The surface covered by the binder was a largely hydrophobic stretch of β-strands, loops and neighbouring helices on a BLUF domain-containing protein. The binder was a three-helix miniprotein of 69 residues. All structures and binding effects were model predictions, and experiments might show otherwise.

Target sequence: MQRIAYFSSSTARAEPDQLSTILASARSNNARLDITGLLCHYDGSFLQFLEGPPGAVEALYAQIARDRRHKDLVRVLDEPAQSRAFSNWSMALVDADRLDDAQQAFRQGLREVEITPGPESARLEVVLDSFRRWLR

Starting binder: DDDKRFEKWLKIFLLFYPIMASAAGDDEEFREIKRIAKKILDKLEERFGKRFSKKVKKLFKEFKEIIDQ

Predicted structure:
Amino acid sequence: MQRIAYFSSSTARAEPDQLSTILASARSNNARLDITGLLCHYDGSFLQFLEGPPGAVEALYAQIARDRRHKDLVRVLDEPAQSRAFSNWSMALVDADRLDDAQQAFRQGLREVEITPGPESARLEVVLDSFRRWLR
Amino acid sequence: DDDKRFEKWLKIFLLFYPIMASAAGDDEEFREIKRIAKKILDKLEERFGKRFSKKVKKLFKEFKEIIDQ
Repeated sequence: MQRIAYFSSSTARAEPDQLSTILASARSNNARLDITGLLCHYDGSFLQFLEGPPGAVEALYAQIARDRRHKDLVRVLDEPAQSRAFSNWSMALVDADRLDDAQQAFRQGLREVEITPGPESARLEVVLDSFRRWLR
Repeated sequence: DDDKRFEKWLKIFLLFYPIMASAAGDDEEFREIKRIAKKILDKLEERFGKRFSKKVKKLFKEFKEIIDQ
């Protein structure tokens, strides 16, 4: 098996309707091609994981790279895999605007560390503490 | 702009790692998610690390330590 991960940017017209349509097609194709993965979306940026047969993964990536609804694709993982990390998913979408309350509070904390003046160590500790709670 | 893209990409990763980890179907999948998370962070540091502020470098180090737990 091969596993890849990549970041990309949405173009101006990657709206929820179009995203829903892309995902429906991707889920159908991925199940048929024995591909599993996860698509994460936040603020016009995507992180996507794909795992499965090397030929199928590369073909799907090439198709995605030609899609005008994505740009600036950067692979950050490309490796052989002995086992799946996302075995129960044909393609799952996680959209930051639909996270539960605890996850949204963490998102807001990350935002405030970036833009709010204050002691850097205190802000970082709040973010890291929230993250540690999630890992437990 | 690389600096703005990097910040968004790091936020995506920090935001979704706990969700990815919690979605693991078993302990083996969880260990794989941790391993690939570290490789992705290393790749981001390799590609964009020359432009990291002191604040971002510290966050990167702390995040990697947390993942190893």

Each design was compared with the working design, initially the starting binder. Residues belong to the binder unless assigned to the target.

## Design 1

With L15→E + E32→D, the binder was predicted to bind about as strongly. L15 had packed on target Y42, L99 and R107; glutamate met target A96 and formed a salt bridge with target R132. This may have offset the lost packing and the bridge to target R3 that the shorter D32 gave up. Neither change was kept.

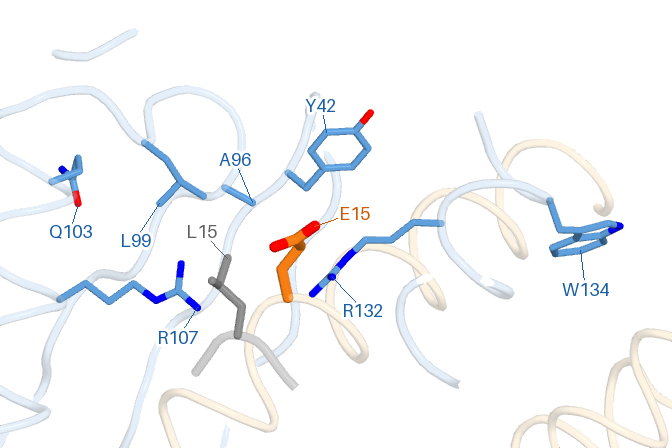
L15→E near target Y42, A96 and R132, with the old side chain gray, the new one orange and target residues blue. Only one of the repeated predictions is pictured each time, with dashes for its possible hydrogen bonds; a bond that most other predictions lack is treated as absent in the text.

## Design 2

When L15→D + R47→L was made, predicted binding stayed about level. In a shifted pose, aspartate also paired with target R132, suggesting that this site could accommodate an acid. Either residue at position 47 only grazed target V74. The working design stood.

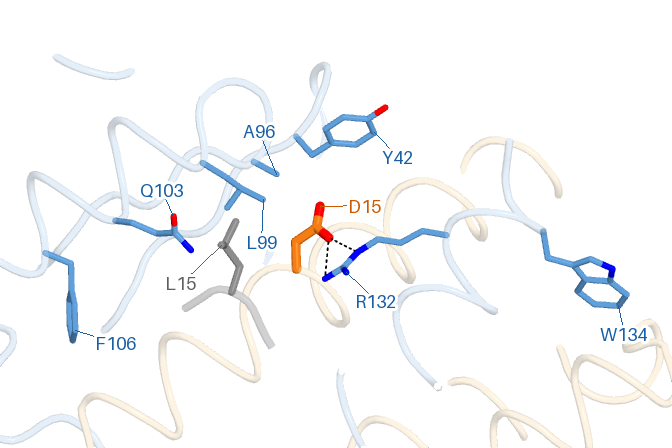
L15→D among target Y42, L99 and R132.

## Design 3

Under R35→N + E62→R, computed affinity hardly moved. Salt bridges to target E79 and R132 disappeared, as did the repulsion between R35 and target R3. The bridges appeared dispensable, although new packing elsewhere may have compensated. The pair was not adopted.

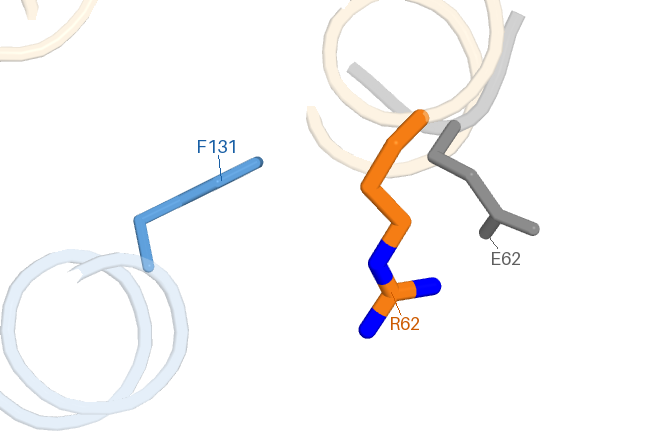
E62→R near target F131, with the old binder laid onto the new pose.

## Design 4

K39→L + L44→E destabilized the modelled complex and was discarded. L39 still touched target L77 but could not bridge to target E79. Position 44 lost its packing on target F7, and the pose shifted. A carboxylate probably suited this nonpolar patch poorly, though either change could have been responsible.

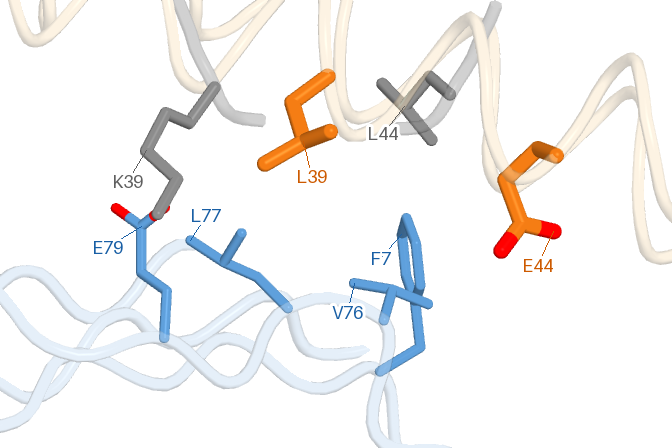
K39→L + L44→E beside target F7, V76, L77 and E79.

## Design 5

Variant R5→A + W9→I was predicted to lower affinity and was dropped. R5 had made only marginal contacts, whereas W9 had spanned target F7 and V74. Isoleucine reached only target F7 in an altered pose, making the loss of the broad indole ring the likelier cause.

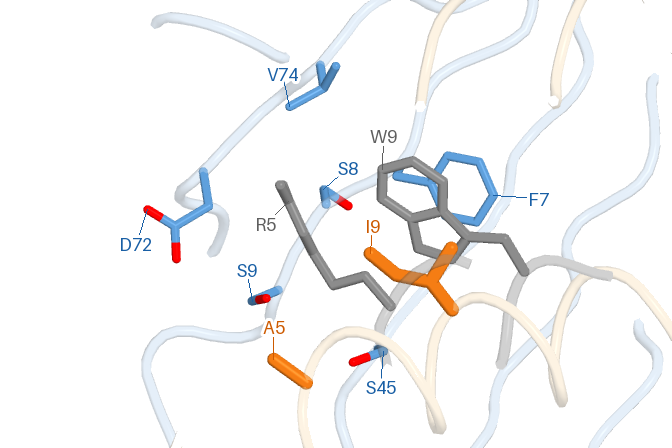
R5→A + W9→I near target F7, D72 and V74.

## Design 6

Carrying I40→R + K58→A, the binder was expected to bind far less strongly, and it was rejected. No reliable placement on the target emerged. K58 had lacked stable contacts, but I40 had rested on target F49 and V76, where burying a long, charged side chain was probably costly.

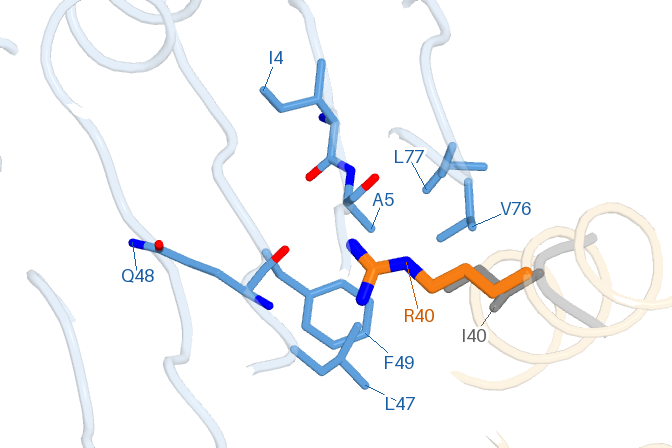
I40→R near target F49 and V76, with the variant laid onto the earlier pose.

## Design 7

With F13→H + K54→E, predicted binding fell sharply, and the pair was abandoned. F13 had only brushed target L47, histidine packed on target F7, and position 54 made no lasting contact. The pose moved, costing W9, K11 and I12 contacts. The changed residues' own contacts did not explain so large a loss.

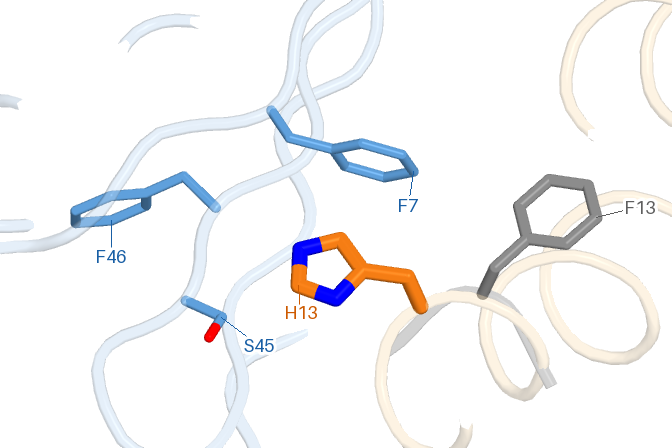
F13→H near target F7, S45 and F46, with the old binder laid onto the new pose.

## Design 8

Under I40→Q + F63→D, computed affinity moved far downward. Polar groups replaced side chains that had packed on target F49 and V76 (I40) and target F131 (F63), and the complex could not be modelled with confidence. Either substitution may have disrupted hydrophobic packing; neither was retained.

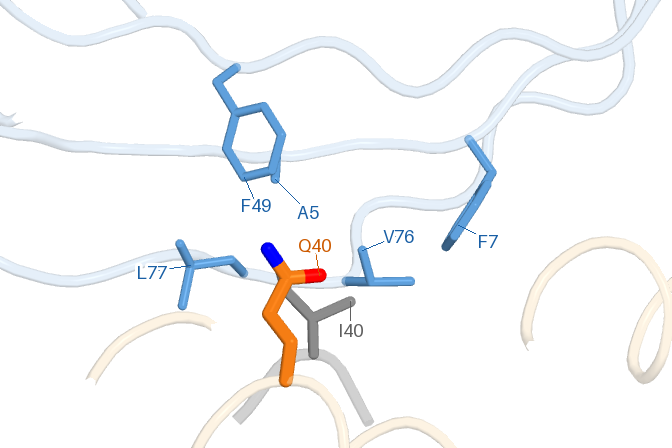
I40→Q among target F7, F49 and V76.

## Design 9

K11→Y + F63→E made the predicted complex less stable and was set aside. Tyrosine kept lysine's contact with target Y42 and added target L110, but the pose shifted and L15 left target Y42. E63 still lay against target F131, plausibly a poor exchange of aromatic packing for charge.

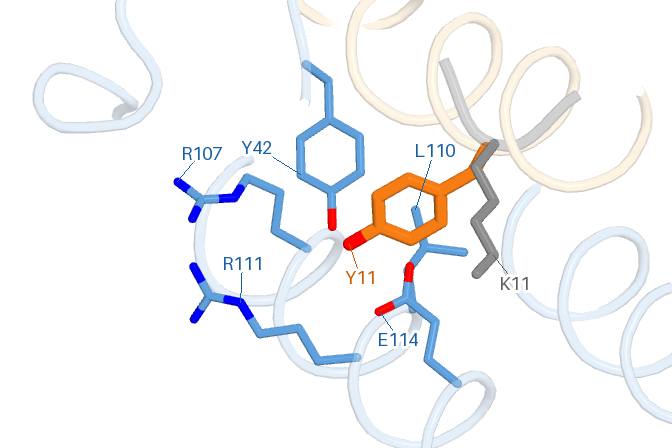
K11→Y near target Y42 and L110.

## Design 10

Variant L44→A + E62→I was affinity-lowering in the prediction and went no further. Alanine fell short of target F7, while I62 lost glutamate's contacts with target L128 and R132. Since design 3 had tolerated losing the latter contacts, suspicion fell on position 44.

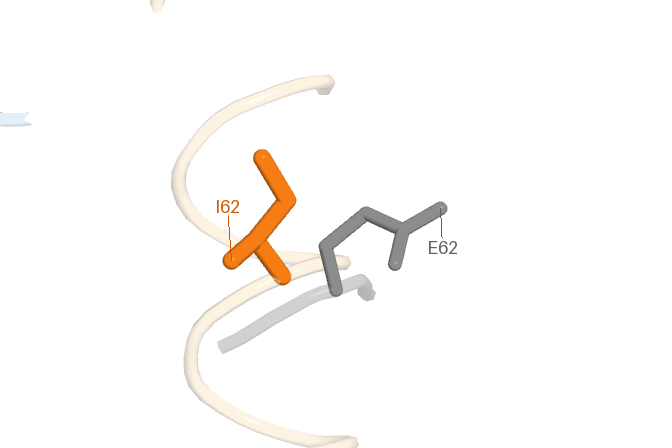
E62→I, with the old binder laid onto the new pose and no target residue close enough to draw.

## Design 11

After K55→H + I66→L, the binder was expected to bind about as well as before. Position 55 stayed clear of the target, and L66 only skimmed target F131, on which isoleucine had packed. That contact seemed to contribute little, and the working design remained.

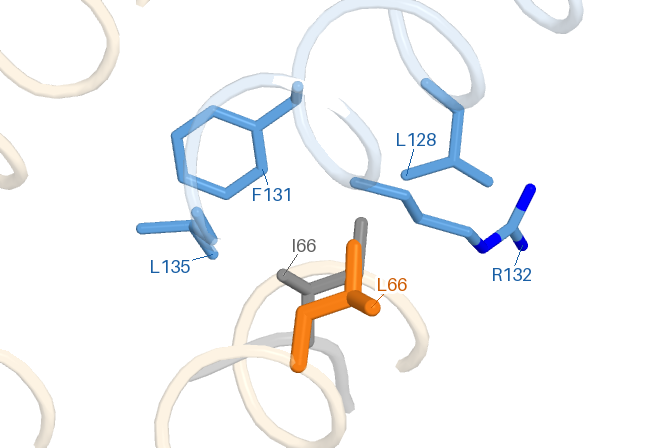
I66→L near target F131 and L135.

## Design 12

When I12→W + I40→N was introduced, predicted binding dropped steeply, leaving no dependable pose and nothing to carry forward. I12 had nestled among target F7, C40, Y42, S45, F46 and L47, where tryptophan may have been too bulky. However, this design also shared a polar position 40 with designs 6 and 8.

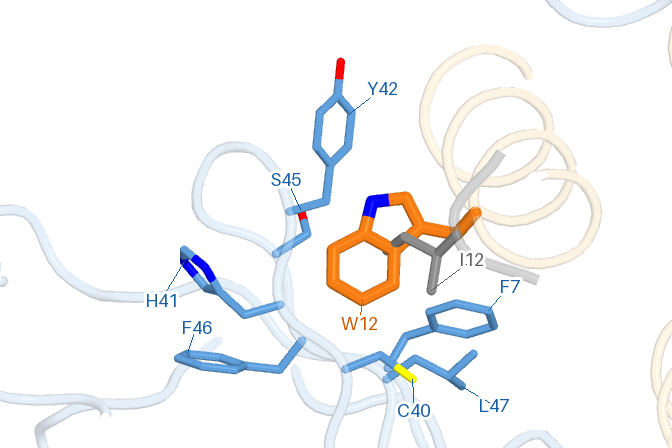
I12→W among target F7, C40, Y42 and L47.

## Design 13

Under L15→I + I66→L, modelled affinity was essentially steady. I15 retained only target Y42 of leucine's partners, and L66 lightly touched target V127 instead of packing on target F131. Both positions appeared permissive, and neither change was taken up.

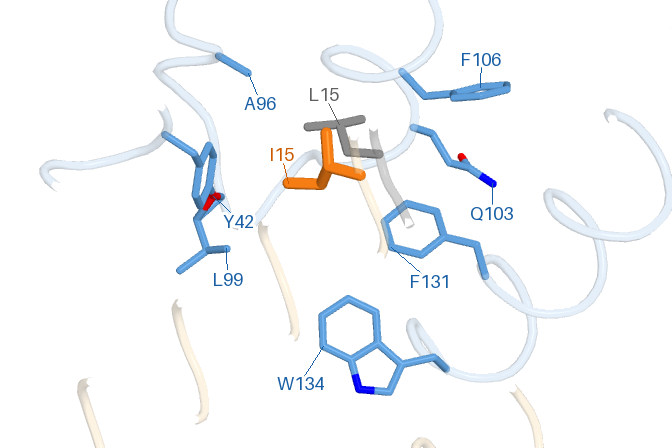
L15→I near target Y42, A96 and L99.

## Design 14

I12→T + I19→F stabilized the predicted complex and became the working design. I19 had contacted target V94 and Q103; in a shifted pose, phenylalanine reached target L38, W89, V94, F106 and G109. The smaller T12 kept only target Y42, while L44 and F48 gained packing on target V76 and V74, respectively. Filling an aromatic-lined hollow at position 19 was a plausible explanation, but neither change was tested alone.

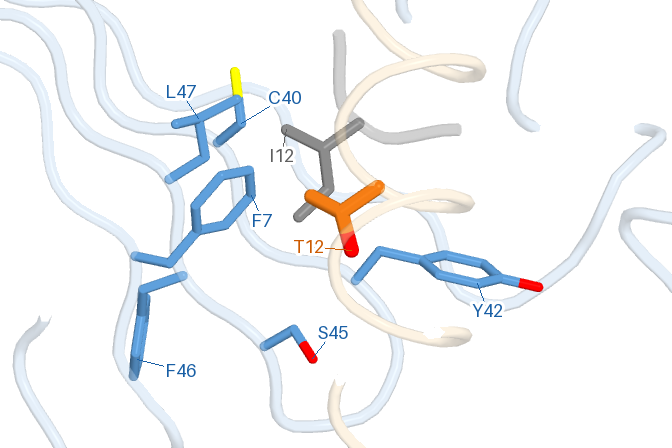
I12→T among target F7, Y42 and L47.

## Design 15

Variant P18→S + L59→F was predicted to enhance affinity and replaced the working design. Serine kept proline's contact with target F106 but lost target L124; phenylalanine, like leucine, packed on target W134. L15, F16 and Y17 gained target F131, F86 and V127, respectively, while some other contacts lapsed. Removing proline may have relaxed helix 1, and F59 may have offered better aromatic packing, but their contributions could not be separated.

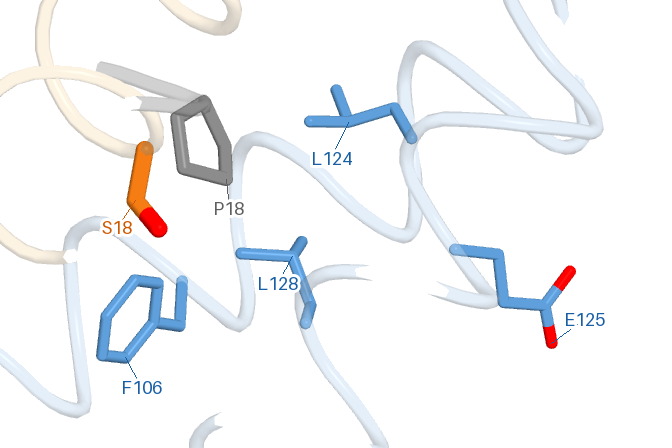
P18→S near target F106 and L124.

## Design 16

With K11→Y + E32→V, the binder was predicted to bind about equally strongly. Tyrosine held target Y42 but lost lysine's packing and backbone hydrogen bond with target W134. Valine gave up both the bridge to target R3 and an unfavourable approach to target E79, effects that may have cancelled. The pair was not kept.

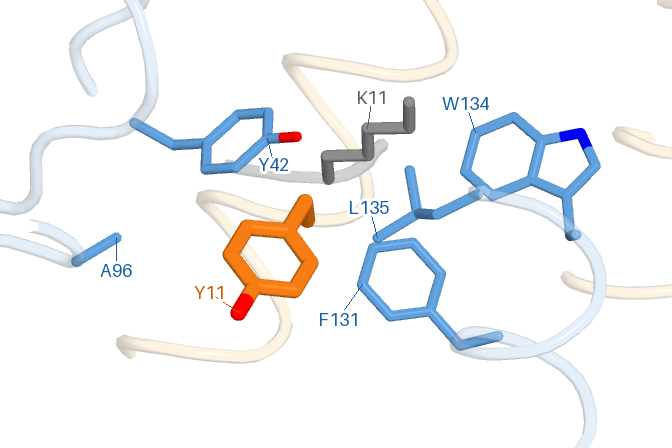
K11→Y near target Y42 and W134.

## Design 17

On making R5→L + L15→I, computed binding stayed roughly the same. L5, unlike arginine, just reached target S9. I15 retained target V94 and A96 and exchanged target F131 for Y42, apparently an even nonpolar trade. The working design was unaltered.

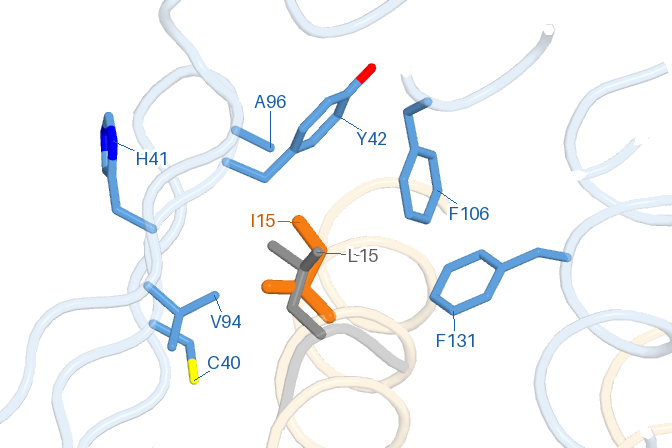
L15→I among target Y42, V94, A96 and F131.

## Design 18

Under L14→M + F63→Y, predicted affinity scarcely shifted. Methionine preserved leucine's packing on target F131, as expected of a similar hydrophobic side chain. F63 no longer contacted the target steadily, and tyrosine's new contact with target S130 brought no evident benefit. Neither was adopted.

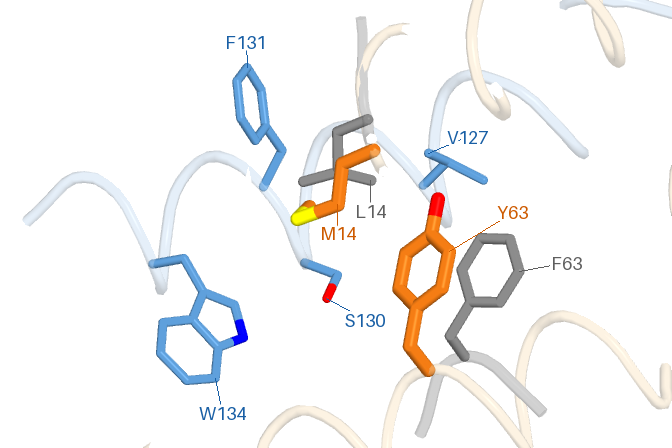
L14→M + F63→Y near target S130 and F131.

## Design 19

S22→D + F30→L left the modelled complex about as stable and was not retained. Position 22 traded a glancing contact with target L124 for one with target G109, and L30 newly grazed target E120. Both positions seemed peripheral.

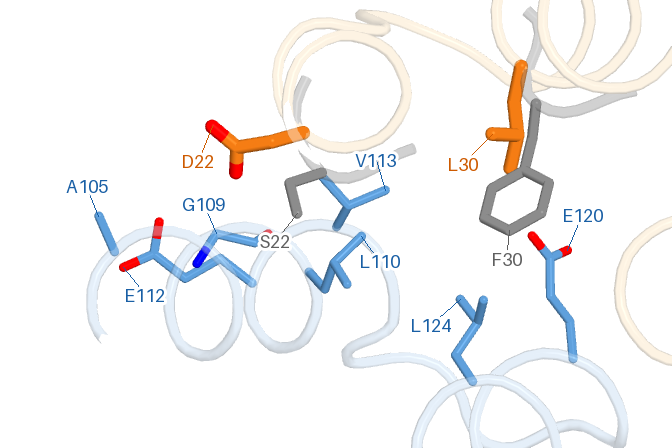
S22→D + F30→L near target G109, E120 and L124.

## What the target favoured

The best design overall was design 15, which carried I12→T + P18→S + I19→F + L59→F and was predicted, with a confidently modelled interface, to bind better than the starting binder.

Final binder: DDDKRFEKWLKTFLLFYSFMASAAGDDEEFREIKRIAKKILDKLEERFGKRFSKKVKKFFKEFKEIIDQ

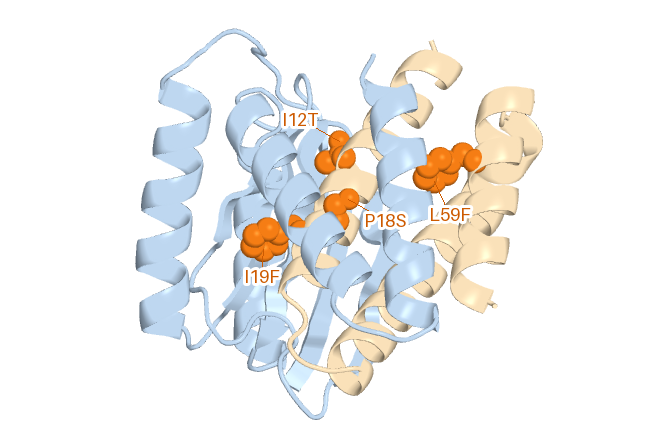
The final complex, with the target pale blue, the binder pale orange and side chains differing from the start as orange spheres.

The predictions favoured a hydrophobic interface centred on helices 1 and 2, although paired changes made each attribution an inference. Large nonpolar residues suited W9, on target F7 and V74, and F16, F19 and M20, which together covered target L38, F49, F86, W89 and V94. Position 12 accommodated a compact threonine, finally hydrogen-bonded to target S45. Serine at 18 and phenylalanine at 59, against target F106 and W134 respectively, were favoured together. I40 and L44 supplied aliphatic packing over target F7, F49 and V76.

Positions 15 and 66 tolerated substitution, as did the salt-bridging positions 32, 35 and 62. The predictions argued most consistently against polar or charged residues at 40, and more tentatively against a small or acidic residue at 44, a smaller one at 9, tryptophan at 12, histidine at 13, leucine at 39, and an acid at 63 where it faced target F131.